The target is a tetratricopeptide repeat family protein from Fusobacterium.

Target sequence: MILFKEKYRKKPLKYDISYATNIILLKGQKLKREGKYEEAQKIYDFILDYDGASGILYIAMAKNLACNMEYDNAIFLFQLANQACLDENRIQDENCLYHIQQLTNRESMGKENFLRYMKSIAGNPNYKFPY

Starting antibody Fv, numbered sequentially along each chain: VH: EVQLVESGGGLIQPGGSLRLSCAASGLPIRFFWMSWVRQAPGKGLEWVSVILTMGKTEYADSVKGRFTISRDNSKNTLYLQMNSLRAEDTAVYYCARSRRRANSWGQGTLVTVSS VL: DIQMTQSPSSLSASVGDRVTITCQASQDIRHRLNWYQQKPGKAPKLLIYDASSLQTGVPSRFSGSGSGTDFTFTISSLQPEDIATYYCQQRLEVPRTFGQGTRLEIK

In silico complex, binder last:
Amino acid sequence: MILFKEKYRKKPLKYDISYATNIILLKGQKLKREGKYEEAQKIYDFILDYDGASGILYIAMAKNLACNMEYDNAIFLFQLANQACLDENRIQDENCLYHIQQLTNRESMGKENFLRYMKSIAGNPNYKFPY
Amino acid sequence: EVQLVESGGGLIQPGGSLRLSCAASGLPIRFFWMSWVRQAPGKGLEWVSVILTMGKTEYADSVKGRFTISRDNSKNTLYLQMNSLRAEDTAVYYCARSRRRANSWGQGTLVTVSS
Amino acid sequence: DIQMTQSPSSLSASVGDRVTITCQASQDIRHRLNWYQQKPGKAPKLLIYDASSLQTGVPSRFSGSGSGTDFTFTISSLQPEDIATYYCQQRLEVPRTFGQGTRLEIK
Repeated sequence: MILFKEKYRKKPLKYDISYATNIILLKGQKLKREGKYEEAQKIYDFILDYDGASGILYIAMAKNLACNMEYDNAIFLFQLANQACLDENRIQDENCLYHIQQLTNRESMGKENFLRYMKSIAGNPNYKFPY
Repeated sequence: EVQLVESGGGLIQPGGSLRLSCAASGLPIRFFWMSWVRQAPGKGLEWVSVILTMGKTEYADSVKGRFTISRDNSKNTLYLQMNSLRAEDTAVYYCARSRRRANSWGQGTLVTVSS
Repeated sequence: DIQMTQSPSSLSASVGDRVTITCQASQDIRHRLNWYQQKPGKAPKLLIYDASSLQTGVPSRFSGSGSGTDFTFTISSLQPEDIATYYCQQRLEVPRTFGQGTRLEIK
């Protein structure tokens, strides 16, 4: 029987996203959908410190930051995520580039269009800008 | 482009206190482990301290209880509070991003502890 | 604490030579080892991380290998700008100790 870690290991033991880490990541995403962005950030900081960085984690962090109107930090993390996804699978993650484009152009797209985008990344059709 | 700029070094008497600062630009430090590394004149590199993204801190045994690493994410600045300074603390102090790789280093600031 | 022992302490070589520096850890550190270059009066610069991964922008003449306790840093063809002191650092545990350094000079 081939161990799961060995089957998917393309570099010497740099990163493994454990089953437990994936469960904790989902808790962070749920908190984000509920508008609890500071609590979600604590979950993501925990994963960074005790398990490590990954493209998936950077995407989750970036979406959470964007929902909390930290747009420049979100763009930065999407750039990190894009590079991490390239390193992990050798294919550029088009979702990261799309998010960078949307956030960069947020002022020119108009409030209604940007809100529609933000509802999508919040995973919440009731998302409202935290004024 | 990432820049880390240390400041606050100088001449201090044994038993004194000093606070070092590391101002970061091009790098939002809140997302990275940040560390201090020192180098005594003519000697090798010595790891001193690290602060994790959640704020947990770690120290070399030689500085535990005397040094405190901290940061202010809103100012994008890392600090090292050094108390009860000793002659053996004389060194150039570097700040660095250091989780997996310390690929961003400051220029260093000199601390001299001498009576 | 994990002790890191570099060999040799100093080294003199000609341009074009293959240069090898070794680093030995006092216990198994897996692949958690970095190599740094430090030129006089400058901050250290990361060359190799995780024993064998080349940092972005570092010339391909630099390489690293090893795992466990024994690690090797190689310059395949020494250049004049490679005059520096080289350090290994383990990242398995705190304190993240450095080797004592290897001073490299050109003949």

All structures and outcomes here were computed rather than measured, with each effect judged by comparing predicted interfaces.

## Variant 1: VH 28

With isoleucine in place of VH Pro28, in CDR-H1, the modelled interaction got stronger. Proline had rested against the target's Phe76, whereas isoleucine reached both Phe76 and Asn73, so the branched hydrocarbon probably covered this helical surface better. Nearby, VH Arg30 switched its salt bridge from target Glu70 to Asp45, while VH Thr53 stopped leaning on Asp45. This variant became the current lead.

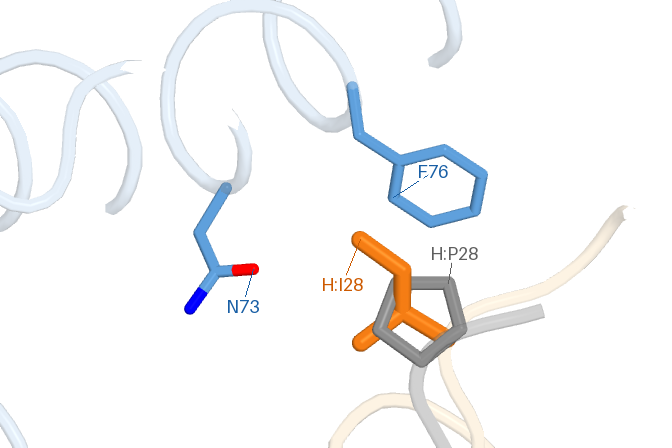
Isoleucine (orange) in place of VH Pro28 (gray), with target Asn73 and Phe76 (blue). These views use one predicted model apiece and draw its polar contacts as dashes; the text follows the consensus of the predictions, so the two can differ.

## Variant 2: VH 54

Arginine in place of VH Met54, in CDR-H2, weakened the modelled interaction. Methionine had lain against target Asp49 and made a backbone hydrogen bond to it. A positive charge might seem suited to that acidic neighbor, but the variant could not be placed reliably on the target, so its contacts offered no explanation. Methionine stayed.

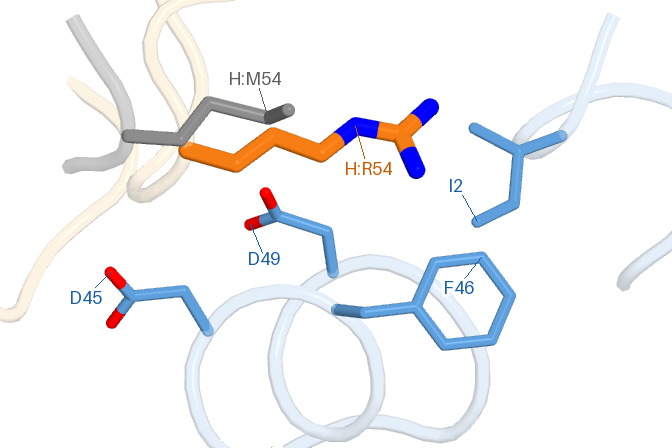
Arginine in place of VH Met54, with target Asp45, Phe46 and Asp49.

## Variant 3: VH 28, 30, 31 and 52

This variant put leucine in place of VH Ile28, lysine in place of Arg30, leucine in place of Phe31 and isoleucine in place of Leu52. The modelled interaction became much weaker, and the binding position was uncertain.

In the current lead, VH Phe31 sat among target Met61, Leu65, Asn73, Phe76 and Leu77, a mostly hydrophobic patch that leucine might fill less well than an aromatic ring. The other substitutions altered the residues meeting target Asn73 and Phe76 (VH 28), Asp45 (VH 30) and Asp49 (VH 52). No single one could be blamed, and all were discarded.

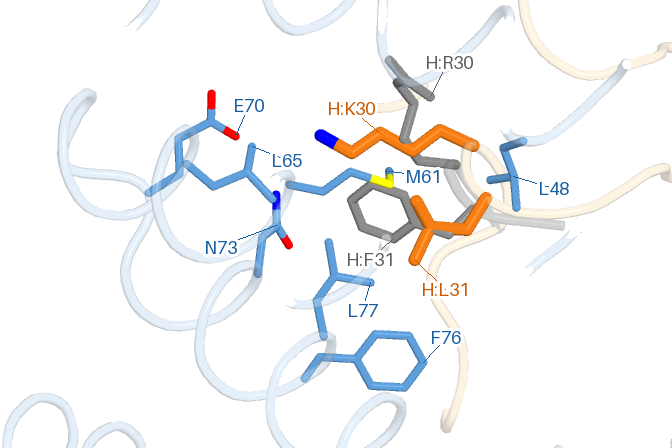
Leucine in place of VH Phe31 and lysine in place of VH Arg30, overlaid on the earlier pose, with target Met61, Leu65, Phe76 and Leu77.

## Variant 4: VH 53

Leucine in place of VH Thr53 left the modelled interaction far weaker. This CDR-H2 threonine had nestled against target Leu48 and hydrogen bonded to Asp49 through both backbone and side chain. No dependable pose emerged with leucine, which is longer and branches farther from the backbone, and may have been too bulky here. The current lead stood.

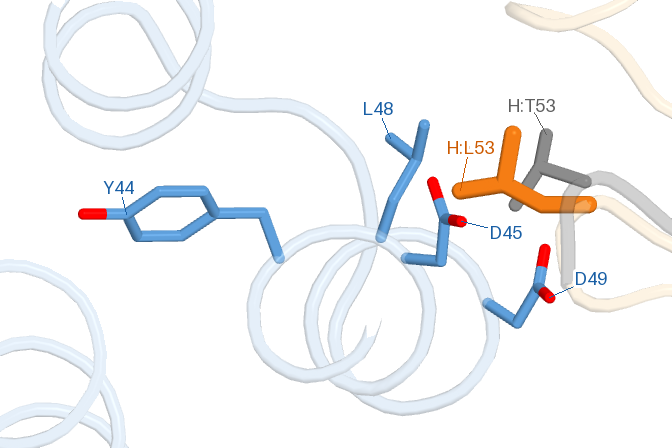
Leucine in place of VH Thr53, overlaid on the earlier pose, with target Asp45, Leu48 and Asp49.

## Variant 5: VH 28 and 53

Aspartate in place of VH Ile28, together with arginine in place of VH Thr53, sharply weakened the modelled interaction. The pose was unresolved, but in the earlier geometry aspartate would have brought a charge against target Phe76, and arginine a long side chain into the space beside Leu48. Either could have been costly, and neither was kept.

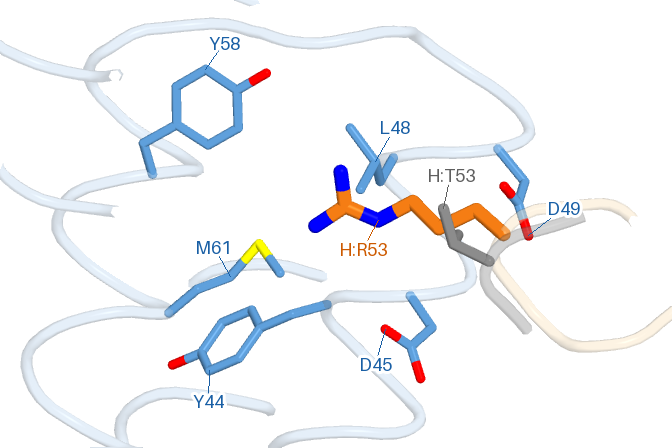
Arginine in place of VH Thr53, overlaid on the earlier pose, with target Tyr44, Asp45, Leu48 and Asp49.

## Variant 6: VH 53

Valine in place of VH Thr53 made the modelled interaction much stronger. Valine has nearly threonine's shape, with a methyl group replacing the hydroxyl. It gave up the side-chain hydrogen bond to target Asp49 but kept the backbone one, and as the pose shifted it fitted against Asp45, Leu48 and Asp49.

The hydroxyl was evidently dispensable. Set beside the leucine result, this suggested a site that favors a compact, nonpolar side chain branched close to the backbone. The variant took over as the current lead.

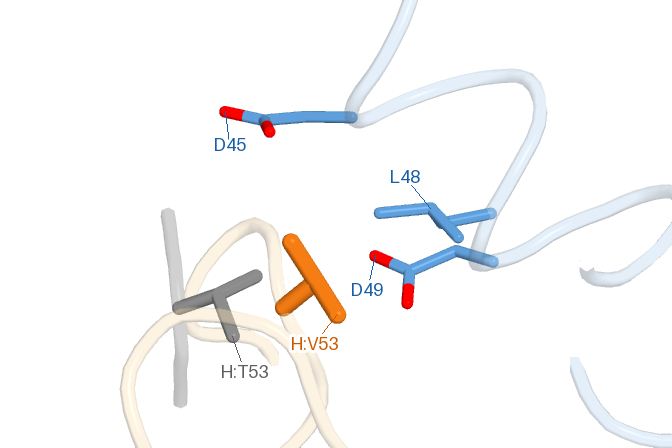
Valine in place of VH Thr53, with target Asp45, Leu48 and Asp49.

## Variant 7: VH 56 and 58

With tyrosine in place of VH Lys56 and phenylalanine in place of VH Glu58, the modelled interaction got far weaker. The original CDR-H2 residues had contacted target Leu3 and Phe4, respectively. Aromatic rings might seem good partners for these, yet the variant found no convincing placement. Added bulk or lost charges could have been responsible, and the pair was dropped.

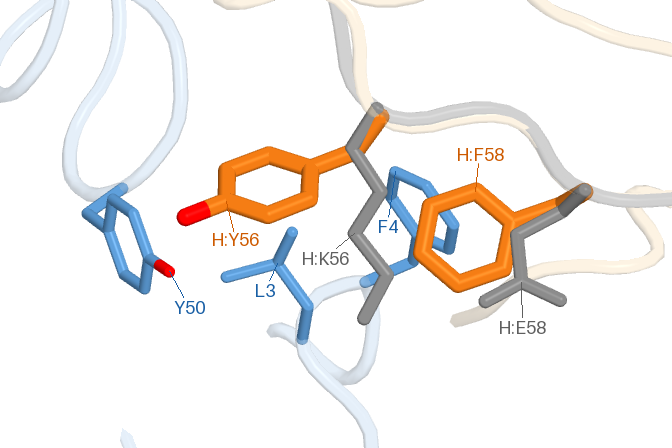
Tyrosine in place of VH Lys56 and phenylalanine in place of VH Glu58, overlaid on the earlier pose, with target Leu3, Phe4 and Tyr50.

## Variant 8: VL 96

Asparagine in place of VL Arg96, in CDR-L3, left the modelled interaction essentially unchanged. Arginine had formed a salt bridge with target Glu6, while the shorter, neutral asparagine made no consistent contact. The bridge apparently added little, as can happen when water competes for both charges. The current lead retained arginine.

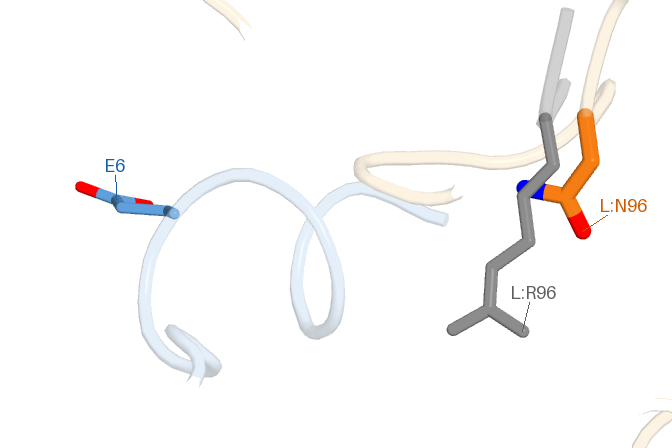
Asparagine in place of VL Arg96, with target Glu6.

## Variant 9: VH 30

Tyrosine in place of VH Arg30 greatly weakened the modelled interaction. Arginine had paired with target Asp45, and tyrosine can form no such salt bridge. With the new pose in doubt, the lost charge could not be separated from a poor fit of the ring, but this arginine appeared to matter far more than VL Arg96. It was retained.

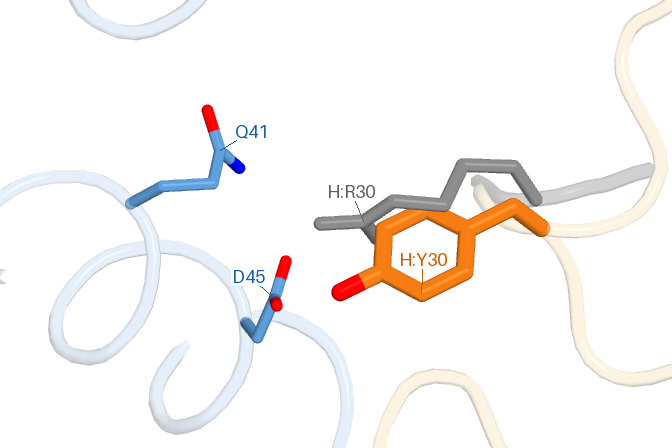
Tyrosine in place of VH Arg30, overlaid on the earlier pose, with target Gln41 and Asp45.

## Variant 10: VH 32 and 54

Leucine in place of VH Phe32, combined with arginine in place of VH Met54, strengthened the modelled interaction. Leucine kept the contact with target Phe76 but not that with Leu80. Arginine lay along Asp45, Phe46 and Asp49, as methionine had, and preserved the backbone hydrogen bond to Asp49 without adding a salt bridge.

The pose shifted, bringing VH Leu27 against target Phe76 and VH Arg101 against Gln83 and Asp87, while VH Val53 lost its packing against Asp49. Arginine at VH 54 had been unfavorable in variant 2, so its effect may have depended on VH Val53 or Leu32, or leucine may have supplied the gain. Both substitutions entered the current lead.

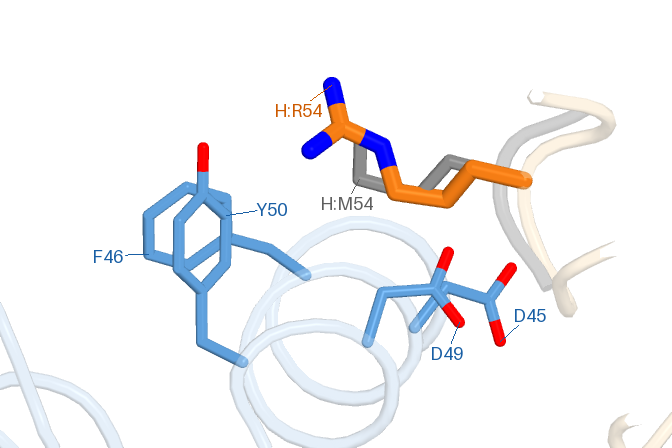
Arginine in place of VH Met54, with target Asp45, Phe46, Asp49 and Tyr50.

## Variant 11: VL 56

The modelled interaction held about level with arginine in place of VL Thr56, in CDR-L2. Threonine had made no lasting contact, and arginine reached target Gln83. However, VH Arg101 lost its contact with that same glutamine, and VL Tyr49 lost a hydrogen bond to target Asp87. Gains and losses may have cancelled, and the current lead stayed as it was.

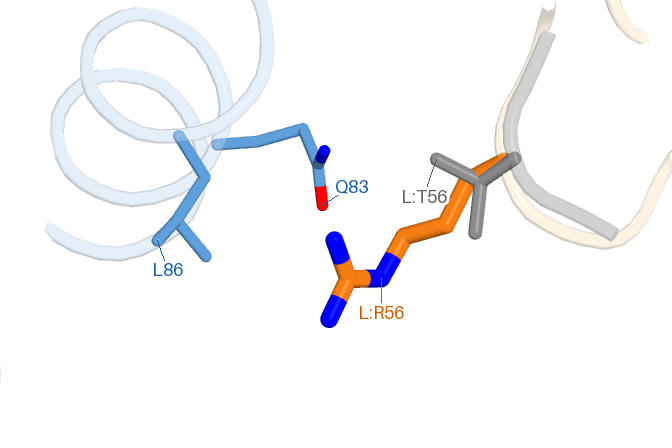
Arginine in place of VL Thr56, with target Gln83 and Leu86.

## Variant 12: VH 54 and 101

Lysine in place of VH Arg54 and glycine in place of VH Arg101 gave a much weaker modelled interaction, with no trustworthy pose. Glycine removed the CDR-H3 side chain that had contacted target Gln83 and formed a salt bridge with Asp87, and it may also have loosened the loop. Lysine kept the charge near target Asp45 and Asp49 but changed its shape. Their shares of the loss were unknown, and both arginines stayed.

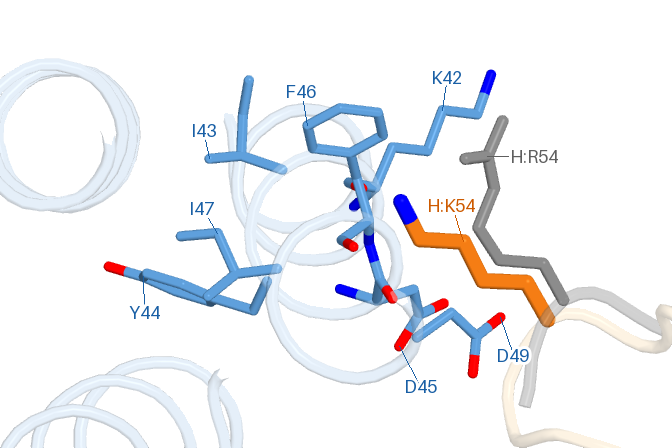
Lysine in place of VH Arg54, overlaid on the earlier pose, with target Asp45, Phe46 and Asp49.

## Variant 13: VH 26, 28, 54 and 100

Here VH carried leucine in place of Gly26, phenylalanine in place of Ile28, tyrosine in place of Arg54 and asparagine in place of Arg100. The modelled interaction weakened markedly, and the orientation became unclear.

VH Gly26 had only grazed target Phe76, as VH Arg100 had Asp87, whereas VH Ile28 and Arg54 lay firmly against the target. Rings at those last two positions could have caused crowding, and replacing glycine could have strained CDR-H1. None of these possibilities was isolated, and the set was discarded.

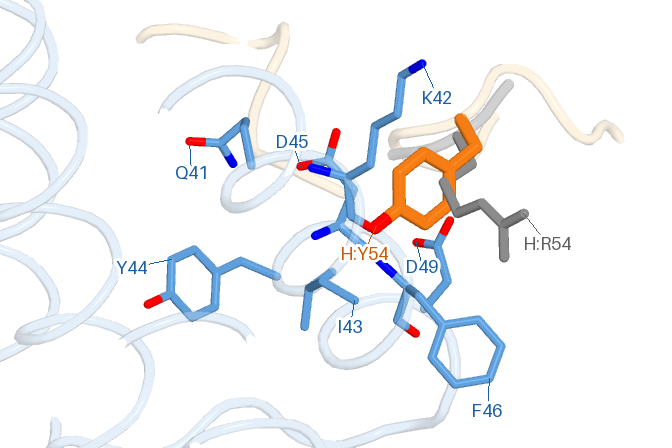
Tyrosine in place of VH Arg54, overlaid on the earlier pose, with target Asp45, Phe46 and Asp49.

## Variant 14: VH 100 and VL 53, 56 and 91

This variant combined lysine in place of VH Arg100 with lysine in place of VL Ser53, arginine in place of VL Thr56 and tyrosine in place of VL Arg91. The modelled interaction grew stronger.

The pose shifted, and VH 100 traded a faint contact with target Asp87 for one with Asp16. The VL positions, previously without regular partners, now brushed target Asp87 (Lys53), Leu86 (Arg56) and Glu6 (Tyr91). The framework residue VL Tyr49 settled against Asp87, while VH Arg101 lost its packing there but kept its salt bridge. Such light contacts did not clearly explain the gain, and VL Arg56 alone had made little difference. All four substitutions were carried forward.

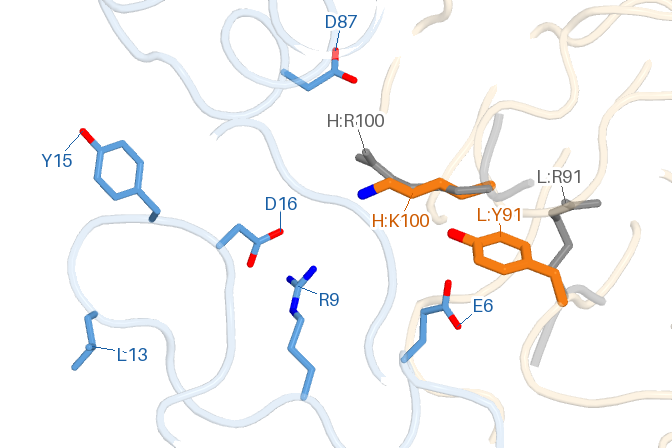
Lysine in place of VH Arg100 and tyrosine in place of VL Arg91, with target Glu6, Asp16 and Asp87.

## The final design

Variant 14 was the best overall, with a confidently predicted interface and a modelled interaction far stronger than at the start. It had gained VH Ile28, Leu32, Val53, Arg54 and Lys100, along with VL Lys53, Arg56 and Tyr91.

Final sequence: VH: EVQLVESGGGLIQPGGSLRLSCAASGLIIRFLWMSWVRQAPGKGLEWVSVILVRGKTEYADSVKGRFTISRDNSKNTLYLQMNSLRAEDTAVYYCARSRKRANSWGQGTLVTVSS VL: DIQMTQSPSSLSASVGDRVTITCQASQDIRHRLNWYQQKPGKAPKLLIYDASKLQRGVPSRFSGSGSGTDFTFTISSLQPEDIATYYCQQYLEVPRTFGQGTRLEIK

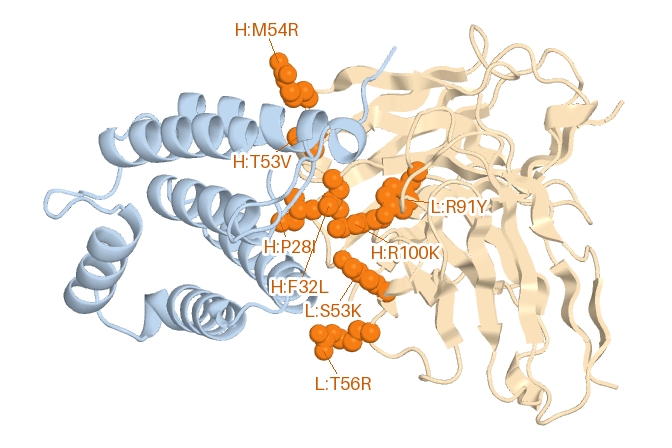
The final complex, with the target in pale blue, the binder in pale orange and side chains that differ from the start as orange spheres.

The predictions favored hydrophobic coverage of the target's helical patch around Phe76. VH Phe31 supplied an aromatic ring that also reached Met61, Leu65 and Leu77, supported by aliphatic side chains at VH 27, 28 and 32. At target Asp45 to Asp49, they favored a salt bridge from VH Arg30, a compact valine at VH 53, and hydrogen bonds to Asp49 from VH Trp33 and the backbone of VH 53 and 54. Arginine suited VH 54 only in the later combination.

Elsewhere, VH Arg101 and VL Tyr49 held target Asp87, VH Arg99 paired with Glu6, VL Glu93 paired with Lys7, and VL Val94 lay against Phe4, though none of these was varied alone. The clearest things to avoid were leucine at VH 53 and tyrosine at VH 30. Variants with aromatic rings at VH 28, 54, 56 or 58, or glycine at VH 101, were also predicted to bind much more weakly, but those substitutions always came in groups.